# Mutating a nanobody against a NifU N-terminal domain

The target is the NIF system FeS cluster assembly NifU N-terminal domain-containing protein from unclassified Candidatus Dependentiae.

Target sequence: MVHDELLEHFKYPCNKKEIQNPDFAANSENPSCGDKISIQGIISGDKIVEIGFGGSGCVISQSTASILTEYCKNKTIDELLNINKDNILSLIKLDLGPNRLKCALLCLQVLHEALINFSNKKNK

Starting nanobody, numbered sequentially along the chain: EVQLVESGGGLVQTGDSLRLSCAASGSITNIFAMAWFRQAPGKQRELVARVFSPGVIDYADFAKVRFTISRDTAKQTVYLQMSSLRPEDTAVYYCAVKWRGRDYWGQGTQVTVSS

In silico complex, binder last:
């Protein structure tokens, strides 16, 4: 059930697309396994109204990016900056060892970088 | 092809409760998200509440106290229990499903709350 759901997100990802003229964007990679994640999106007020991801990698990294980007819609920047490891694990419902957890958290790291950069630019 | 059928709408008085239902047809599994949106006349469609497959729930601020979303995975059905209804809750309520990366929408059910 849970493994099948991640495979479906890998095969049929939510929000795997390019965003035109994004308000926030970042990318990163995991050099140990070669996973690459980019995230970009549009903010209206303090809420995420469009979001997309790109890149390549293992099932876990890509599927978690699909899940996370859909979760981000209609949420405030502050809510997304407060997402932590436990929130990601509750969304994917998997018990992951340390190496696979690193794959699952790459997209969160990219999202946080993008939003922090956006918030810093907005302040100055 | 996924089809969504909403039911449970109607005309009620201020303070009443209603329970909306939405059933997804077809042989589908692993529905990622089920949600309720609403659209009042002259306004943009807005999220009311959504539930993700592992059970994580989001509510819009206006819905947090008065509305409860739940899902019956076996029946592929999502519910919206609405209490303490107010005239400003008058809208067409739409069911939405996220399955295999795509959004599916119902035709909507009218909720009208009179004074």
């Amino acid at each position: 059930m849970v493994h099948d759901e991640l495979l479906e997100h890998f095969k049929y990802p939510c929000n795997k697309k390019e965003i035109q003229n994004p308000d926030f964007a970042a990318n990163s990679e995991n050099p140990s396994c070669g996973d690459k994640i980019s995230i970009q999106g549009i903010i209206s007020g303090d809420k995420i109204v469009e979001i997309g991801f790109g890149g390549s990698g293992c099932v876990i990294s890509q599927s978690t990016a699909s899940i996370l980007t859909e979760y981000c819609k209609n949420k405030t920047i502050d809510e997304l900056l407060n997402i932590n490891k436990d929130n990601i694990l509750s969304l994917i419902k998997l018990d992951l060892g340390p190496n696979r957890l690193k794959c699952a958290l790459l997209c969160l790291q990219v999202l946080h970088e993008a939003l922090i950069n956006f918030s810093n630019k907005k302040n100055k | 092809e996924v089809q969504l059928v909403e039911s449970g709408g109607g005309l009620v008085q201020t303070g009443d409760s209603l329970r909306l239902s939405c059933a997804a047809s077809g042989s589908i599994t692993n529905i990622f998200a089920m949600a309720w949106f609403r659209q009042a006349p002259g306004k943009q469609r807005e999220l009311v509440a959504r539930v993700f497959s592992p059970g994580v729930i989001d509510y819009a601020d206006f819905a947090k106290v008065r509305f409860t979303i739940s899902r019956d995975t076996a029946k592929q059905t999502v519910y919206l229990q609405m209490s303490s209804l107010r005239p400003e809750d008058t809208a067409v309520y739409y069911c939405a499903v996220k399955w295999r990366g795509r959004d599916y929408w119902g035709q909507g059910t009218q909720v009208t709350v009179s004074s």

Every structure and outcome here is a computed prediction, with nothing measured in an assay.

## Phe32→Ser

Problem: The binder's Phe32, in CDR1, rests against target His9, Ile67 and Glu70. What happens with serine?

Solution: The variant ranks far worse. Ser32 only grazes His9, and binder Leu47 loses target Asn74. Serine is probably too small to fill the ring's space.

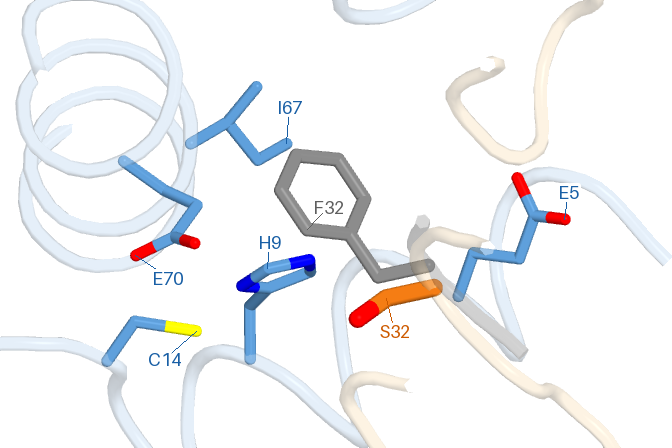
Phe32→Ser near target His9, Ile67 and Glu70, with the old side chain gray, the new one orange and target residues blue. These views use one predicted model apiece and draw its polar contacts as dashes; only those that persist from model to model count as bonds in the text.

## Asn30→Ala + Phe52→Leu + Lys98→Ser

Problem: Asn30 (CDR1) hydrogen-bonds to target Glu8, Phe52 (CDR2) meets target Tyr71, and Lys98 (CDR3) forms a salt bridge with target Glu70. How do smaller residues fare?

Solution: The predicted effect is strongly negative. No reliable pose emerges, and the blame cannot be divided among the mutations.

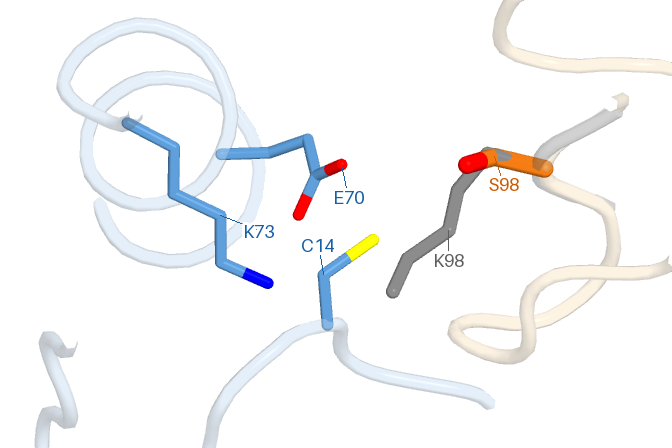
Lys98→Ser near target Cys14, Glu70 and Lys73, laid onto the earlier design's pose.

## Arg100→Gly + Gly101→Pro

Problem: In CDR3, Arg100 forms a salt bridge with target Glu8 and leans on Tyr12, while Gly101 skims the target's Tyr12–Cys14 loop. What does this pair do?

Solution: It ranks worse. Pro101 packs against Tyr12, but Gly100 cannot replace the salt bridge. That loss or altered loop flexibility could be responsible.

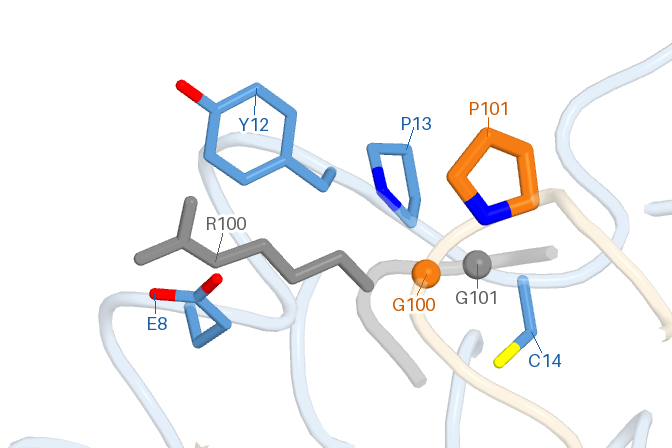
Arg100→Gly + Gly101→Pro near target Glu8, Tyr12, Pro13 and Cys14.

## Arg100→Tyr

Problem: Can tyrosine take over Arg100's contacts with target Glu8 and Tyr12?

Solution: The swap is computed to be unfavorable. Tyr100 touches both but forms no salt bridge, suggesting that charge matters here. Binder Asn30 also stops packing against Glu8, and binder Asp61 nears the like-charged target Glu79.

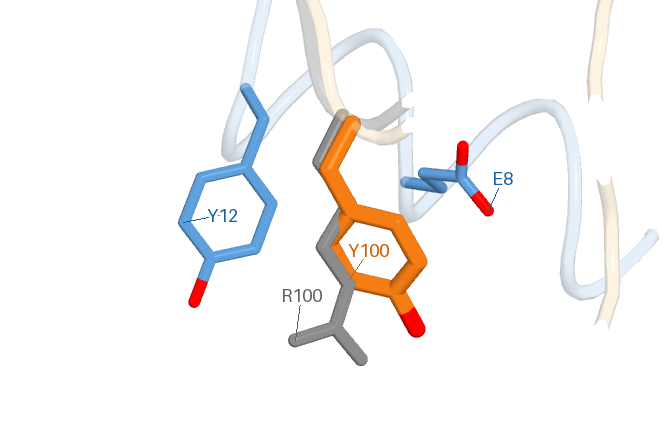
Arg100→Tyr beside target Glu8 and Tyr12.

## Arg50→Gln + Asp58→Gln

Problem: In CDR2, Arg50 hydrogen-bonds to the target backbone at Tyr71 and Lys73, and Asp58 pairs with target Lys75. What if both become neutral?

Solution: The variant ranks far worse. Gln50 makes no lasting contact, perhaps for lack of reach, and Gln58 trades the salt bridge for a hydrogen bond. Either could contribute.

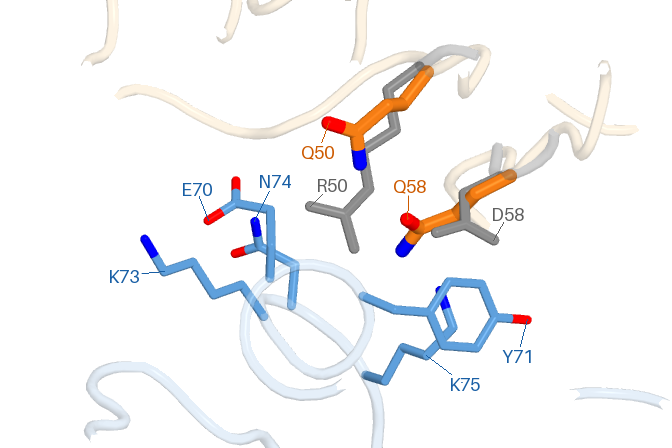
Arg50→Gln + Asp58→Gln near target Tyr71, Lys73 and Lys75.

## Phe32→Tyr + Gly101→Ser

Problem: Phe32 sits against target His9, Ile67 and Glu70, and Gly101 brushes the target's Tyr12–Cys14 loop. What does a hydroxyl at each do?

Solution: The predicted effect is negative. Tyr32 keeps its partners and adds a hydrogen bond to the Ile67 backbone, while Ser101 still only brushes the loop. These contacts don't explain the drop.

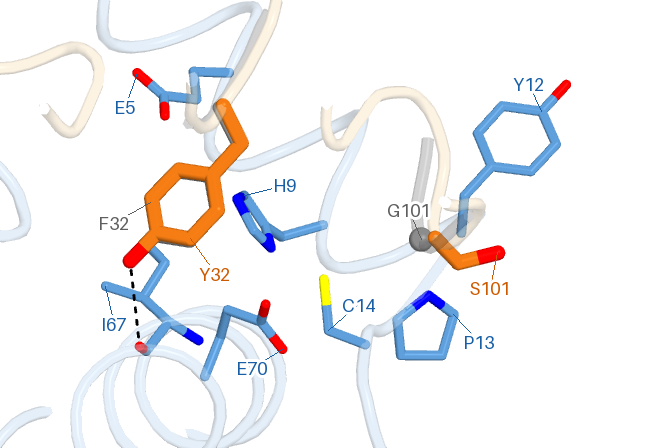
Phe32→Tyr + Gly101→Ser near target His9, Tyr12, Ile67 and Glu70.

## Phe32→Trp

Problem: How does a larger ring fare where Phe32 meets target His9, Ile67 and Glu70?

Solution: The ranking is essentially unchanged, so the starting design remains the running best. Trp32 keeps those contacts and hydrogen-bonds to His9. The site apparently accepts extra aromatic bulk without rewarding it.

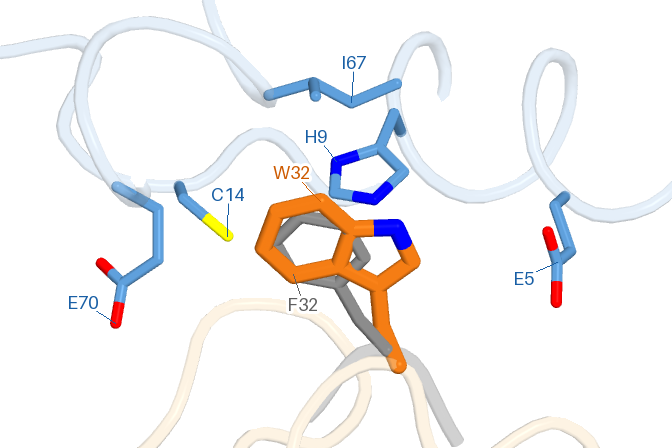
Phe32→Trp beside target His9, Ile67 and Glu70.

## Thr29→Ser + Pro54→Trp

Problem: Thr29 (CDR1) grazes target Glu8, and Pro54 (CDR2) lies against target Leu91 and Lys93. What follows from changing both?

Solution: The variant ranks better and becomes the running best. Ser29 stays peripheral, while Trp54 packs against Ile67 and Leu91. Binder Phe32 gains target Cys14, though binder Val56 loses Leu91. Covering hydrophobic surface may help, but neither mutation is tested alone.

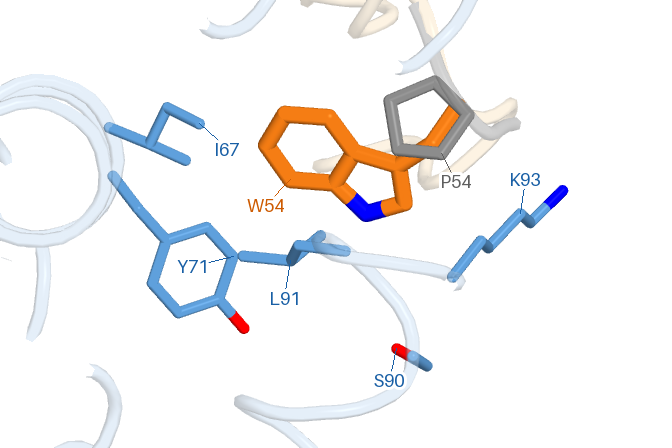
Pro54→Trp near target Ile67, Leu91 and Lys93.

## Asn30→Ile + Ala33→Met + Trp99→Tyr

Problem: Asn30 now rests on target Glu8, Ala33 (CDR1) has no consistent partner, and Trp99 (CDR3) skims Glu8. How does this trio fare?

Solution: The predicted effect is positive, and all three carry forward. Ile30 packs against target Asp4 and Glu5, while Met33 and Tyr99 only graze target Glu70 and Glu8, respectively. The new helix contact may contribute, but the credit is shared.

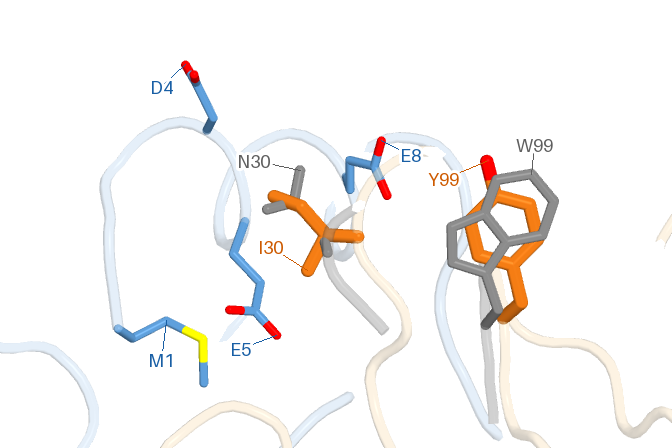
Asn30→Ile + Trp99→Tyr near target Asp4, Glu5 and Glu8.

## Ile30→Ser + Arg50→Gln + Lys98→His

Problem: Ile30 touches target Asp4 and Glu5, Arg50 bonds to the target backbone at Glu70, Tyr71 and Lys73, and Lys98 pairs with Glu70. What happens when all three change?

Solution: The variant ranks far below the running best, with no trustworthy pose. Removing two positive charges and a packing side chain together may be too much.

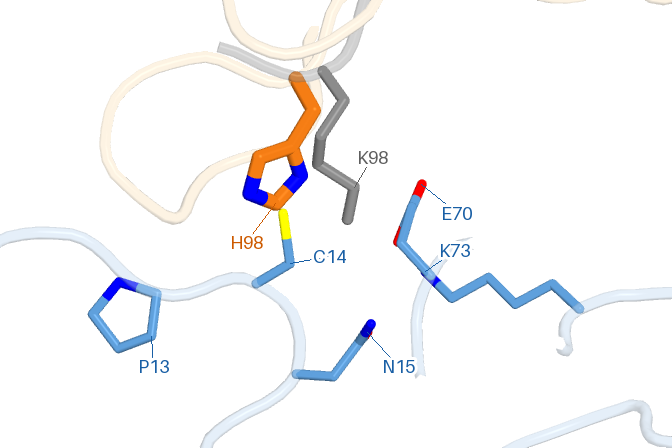
Lys98→His near target Cys14, Glu70 and Lys73.

## Asp103→Arg

Problem: Asp103, in CDR3, lies near the like-charged target Glu70. What does reversing its charge do?

Solution: The computed effect is about neutral, and Asp103 stays. Arg103 forms a salt bridge with Glu70 but approaches the positive target Lys73, so attraction and repulsion may cancel.

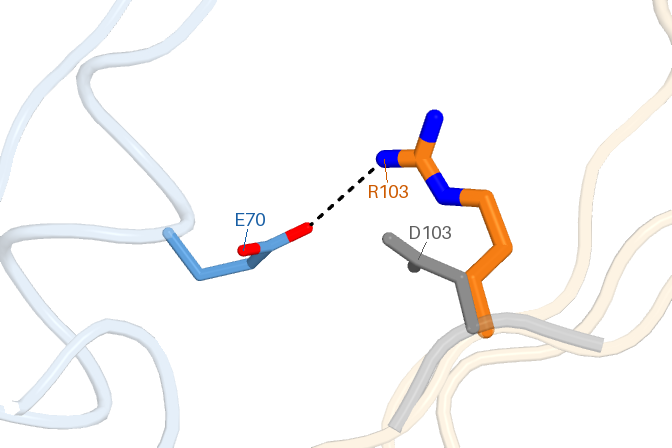
Asp103→Arg beside target Glu70.

## Phe32→Ile

Problem: Phe32 now touches target His9, Cys14, Ile67 and Glu70. How does a branched hydrophobic residue compare?

Solution: It ranks worse. Ile32 retains only His9, suggesting that spanning this patch takes a broad ring.

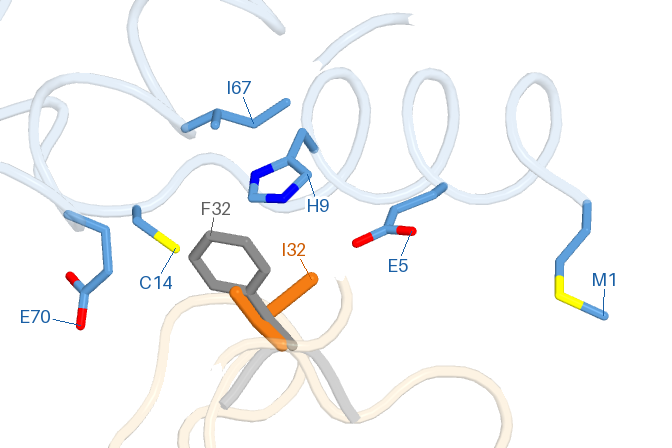
Phe32→Ile near target His9, Cys14, Ile67 and Glu70.

## Ile30→Gly + Phe32→Leu + Gly101→Ser

Problem: Ile30 meets target Asp4 and Glu5, Phe32 spans the target patch around His9, and Gly101 skims the target's Tyr12–Cys14 loop. What is their combined effect when mutated?

Solution: It is computed to be highly unfavorable, and the pose is uncertain. Losing the ring fits the serine and isoleucine results at 32, though the other mutations may also matter.

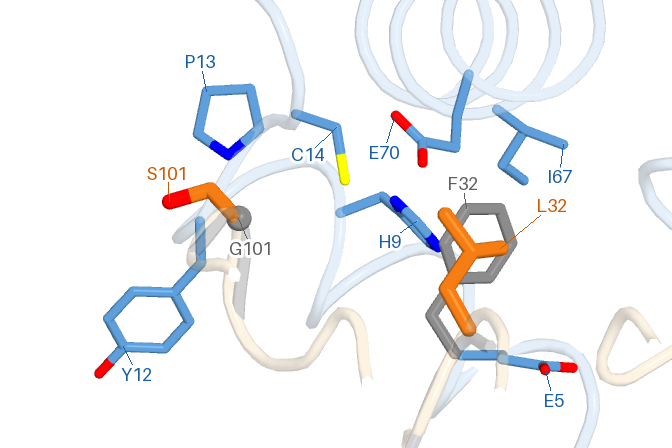
Phe32→Leu + Gly101→Ser near target His9, Tyr12, Ile67 and Glu70.

## Lys98→Thr

Problem: Lys98 lies against target Cys14 and pairs with Glu70, but also sits near the target's positive Lys73. How does a short, neutral residue do?

Solution: The predicted effect is negative. Thr98 hardly reaches Cys14 or Glu70, and binder Trp54 loses a contact with target Met1. A new backbone hydrogen bond from binder Gly101 to target Tyr12 apparently cannot offset the lost salt bridge and packing.

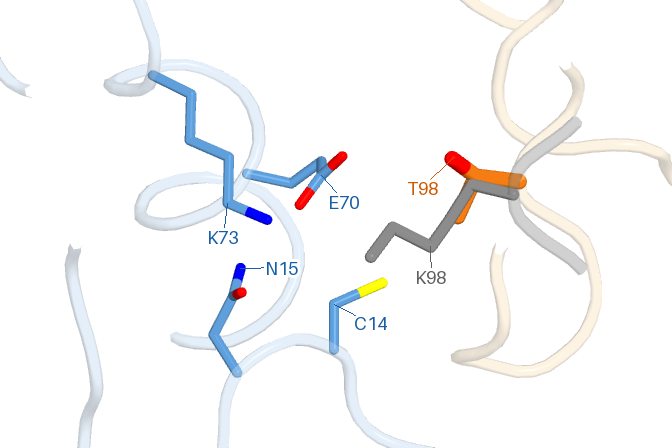
Lys98→Thr near target Cys14, Glu70 and Lys73.

## Arg100→Asp + Gly101→Glu

Problem: Arg100 engages target Glu8 and Tyr12, with Gly101 just brushing the loop there. What do two acids do?

Solution: The variant ranks far worse and yields no dependable pose. Repulsion from Glu8, replacing a salt bridge, is a plausible cause.

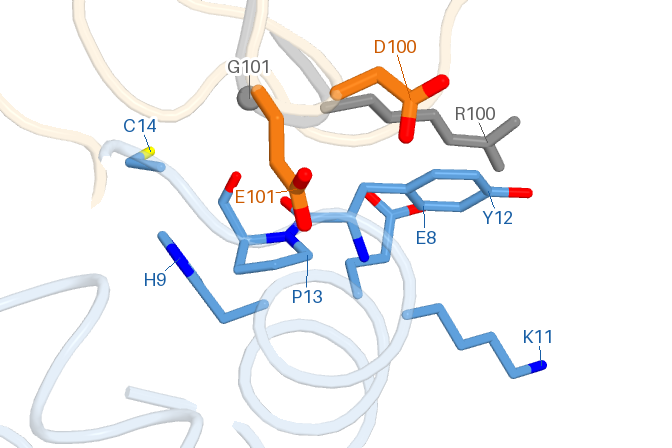
Arg100→Asp + Gly101→Glu near target Glu8 and Tyr12, laid onto the earlier design's pose.

## Arg100→Ser

Problem: What if a small polar residue replaces Arg100 against target Glu8 and Tyr12?

Solution: The predicted effect is strongly negative, again without a reliable pose. Serine lacks both charge and reach, and like every replacement tried here it probably forfeits the Glu8 salt bridge.

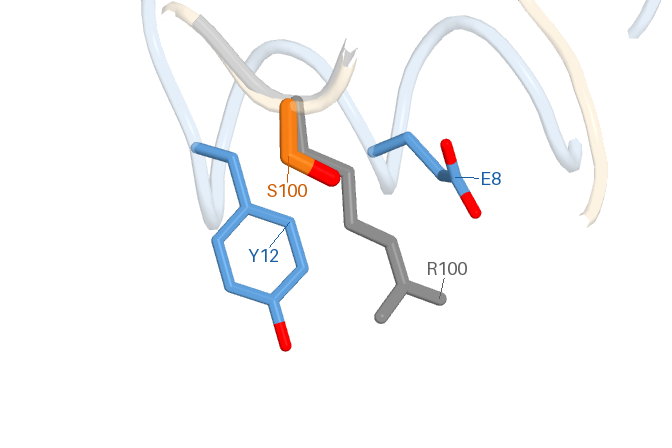
Arg100→Ser near target Glu8 and Tyr12, laid onto the earlier design's pose.

## Ser29→Asp + Lys98→Arg

Problem: Ser29 grazes target Glu8, and Lys98 engages target Cys14 and Glu70. How do an added acid and a different base fare?

Solution: They rank far worse. Arg98 keeps the salt bridge but no longer packs against Glu70, and Asp29 puts negative charge beside Glu8. Binder Trp54 also trades target Met1 for Lys93. Repulsion at 29 is a likely suspect, but arginine's fit may count too.

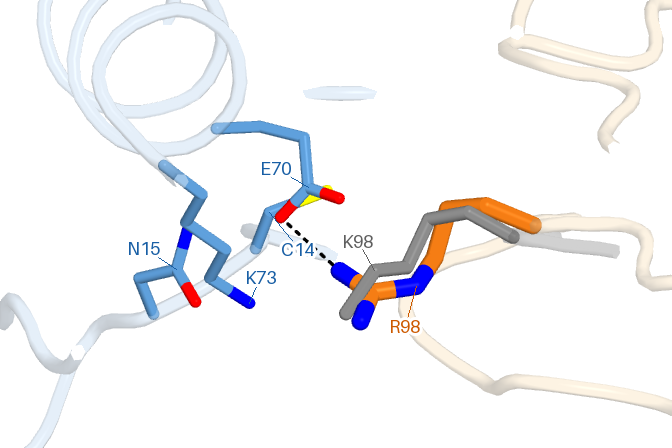
Lys98→Arg near target Cys14, Glu70 and Lys73.

## Trp54→Lys

Problem: Trp54 rests against target Met1, Ile67 and Leu91. What does a flexible, positive side chain do there?

Solution: The change is computed to be favorable and is kept. Lys54 forms a salt bridge with target Glu5, packs along Leu91, Ile92 and Lys93, and hydrogen-bonds to Lys93 through its backbone. Binder Phe52 and Val56 gain contact with Leu91, and Val56 with target Ser90. Lysine probably suits a site offering both hydrophobic surface and a nearby acid.

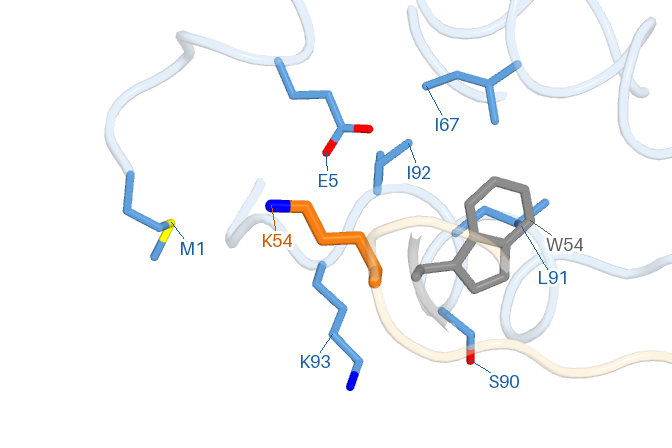
Trp54→Lys near target Glu5, Leu91, Ile92 and Lys93.

## The resulting design

The overall best carries Thr29→Ser + Asn30→Ile + Ala33→Met + Pro54→Lys + Trp99→Tyr. It ranks far better than the start, with a confidently predicted interface.

Final sequence: EVQLVESGGGLVQTGDSLRLSCAASGSISIIFMMAWFRQAPGKQRELVARVFSKGVIDYADFAKVRFTISRDTAKQTVYLQMSSLRPEDTAVYYCAVKYRGRDYWGQGTQVTVSS

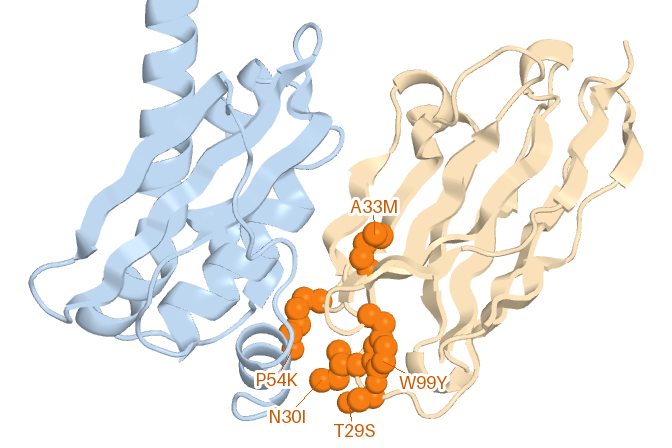
The final complex, with the target pale blue, the binder pale orange and side chains that differ from the start as orange spheres.

## What this target wants from a binder

The predictions favor long, positive side chains facing the target's glutamates: Lys54 at Glu5, Arg100 at Glu8 and Lys98 at Glu70. They also favor phenylalanine or tryptophan at binder position 32, against target His9, Ile67 and Glu70.

With evidence only from combined mutations, they support keeping Arg50 for target backbone hydrogen bonds, Asp58 for target Lys75, Phe52 for target Tyr71 and Leu91, and Ile30 against target Asp4 and Glu5.

They disfavor small or aliphatic residues at 32, losing the charge at 98 or 100, and probably acids near target Glu8. Extra polar contacts alone guarantee nothing: neither Trp32's hydrogen bond nor Arg103's salt bridge brings a clear predicted gain.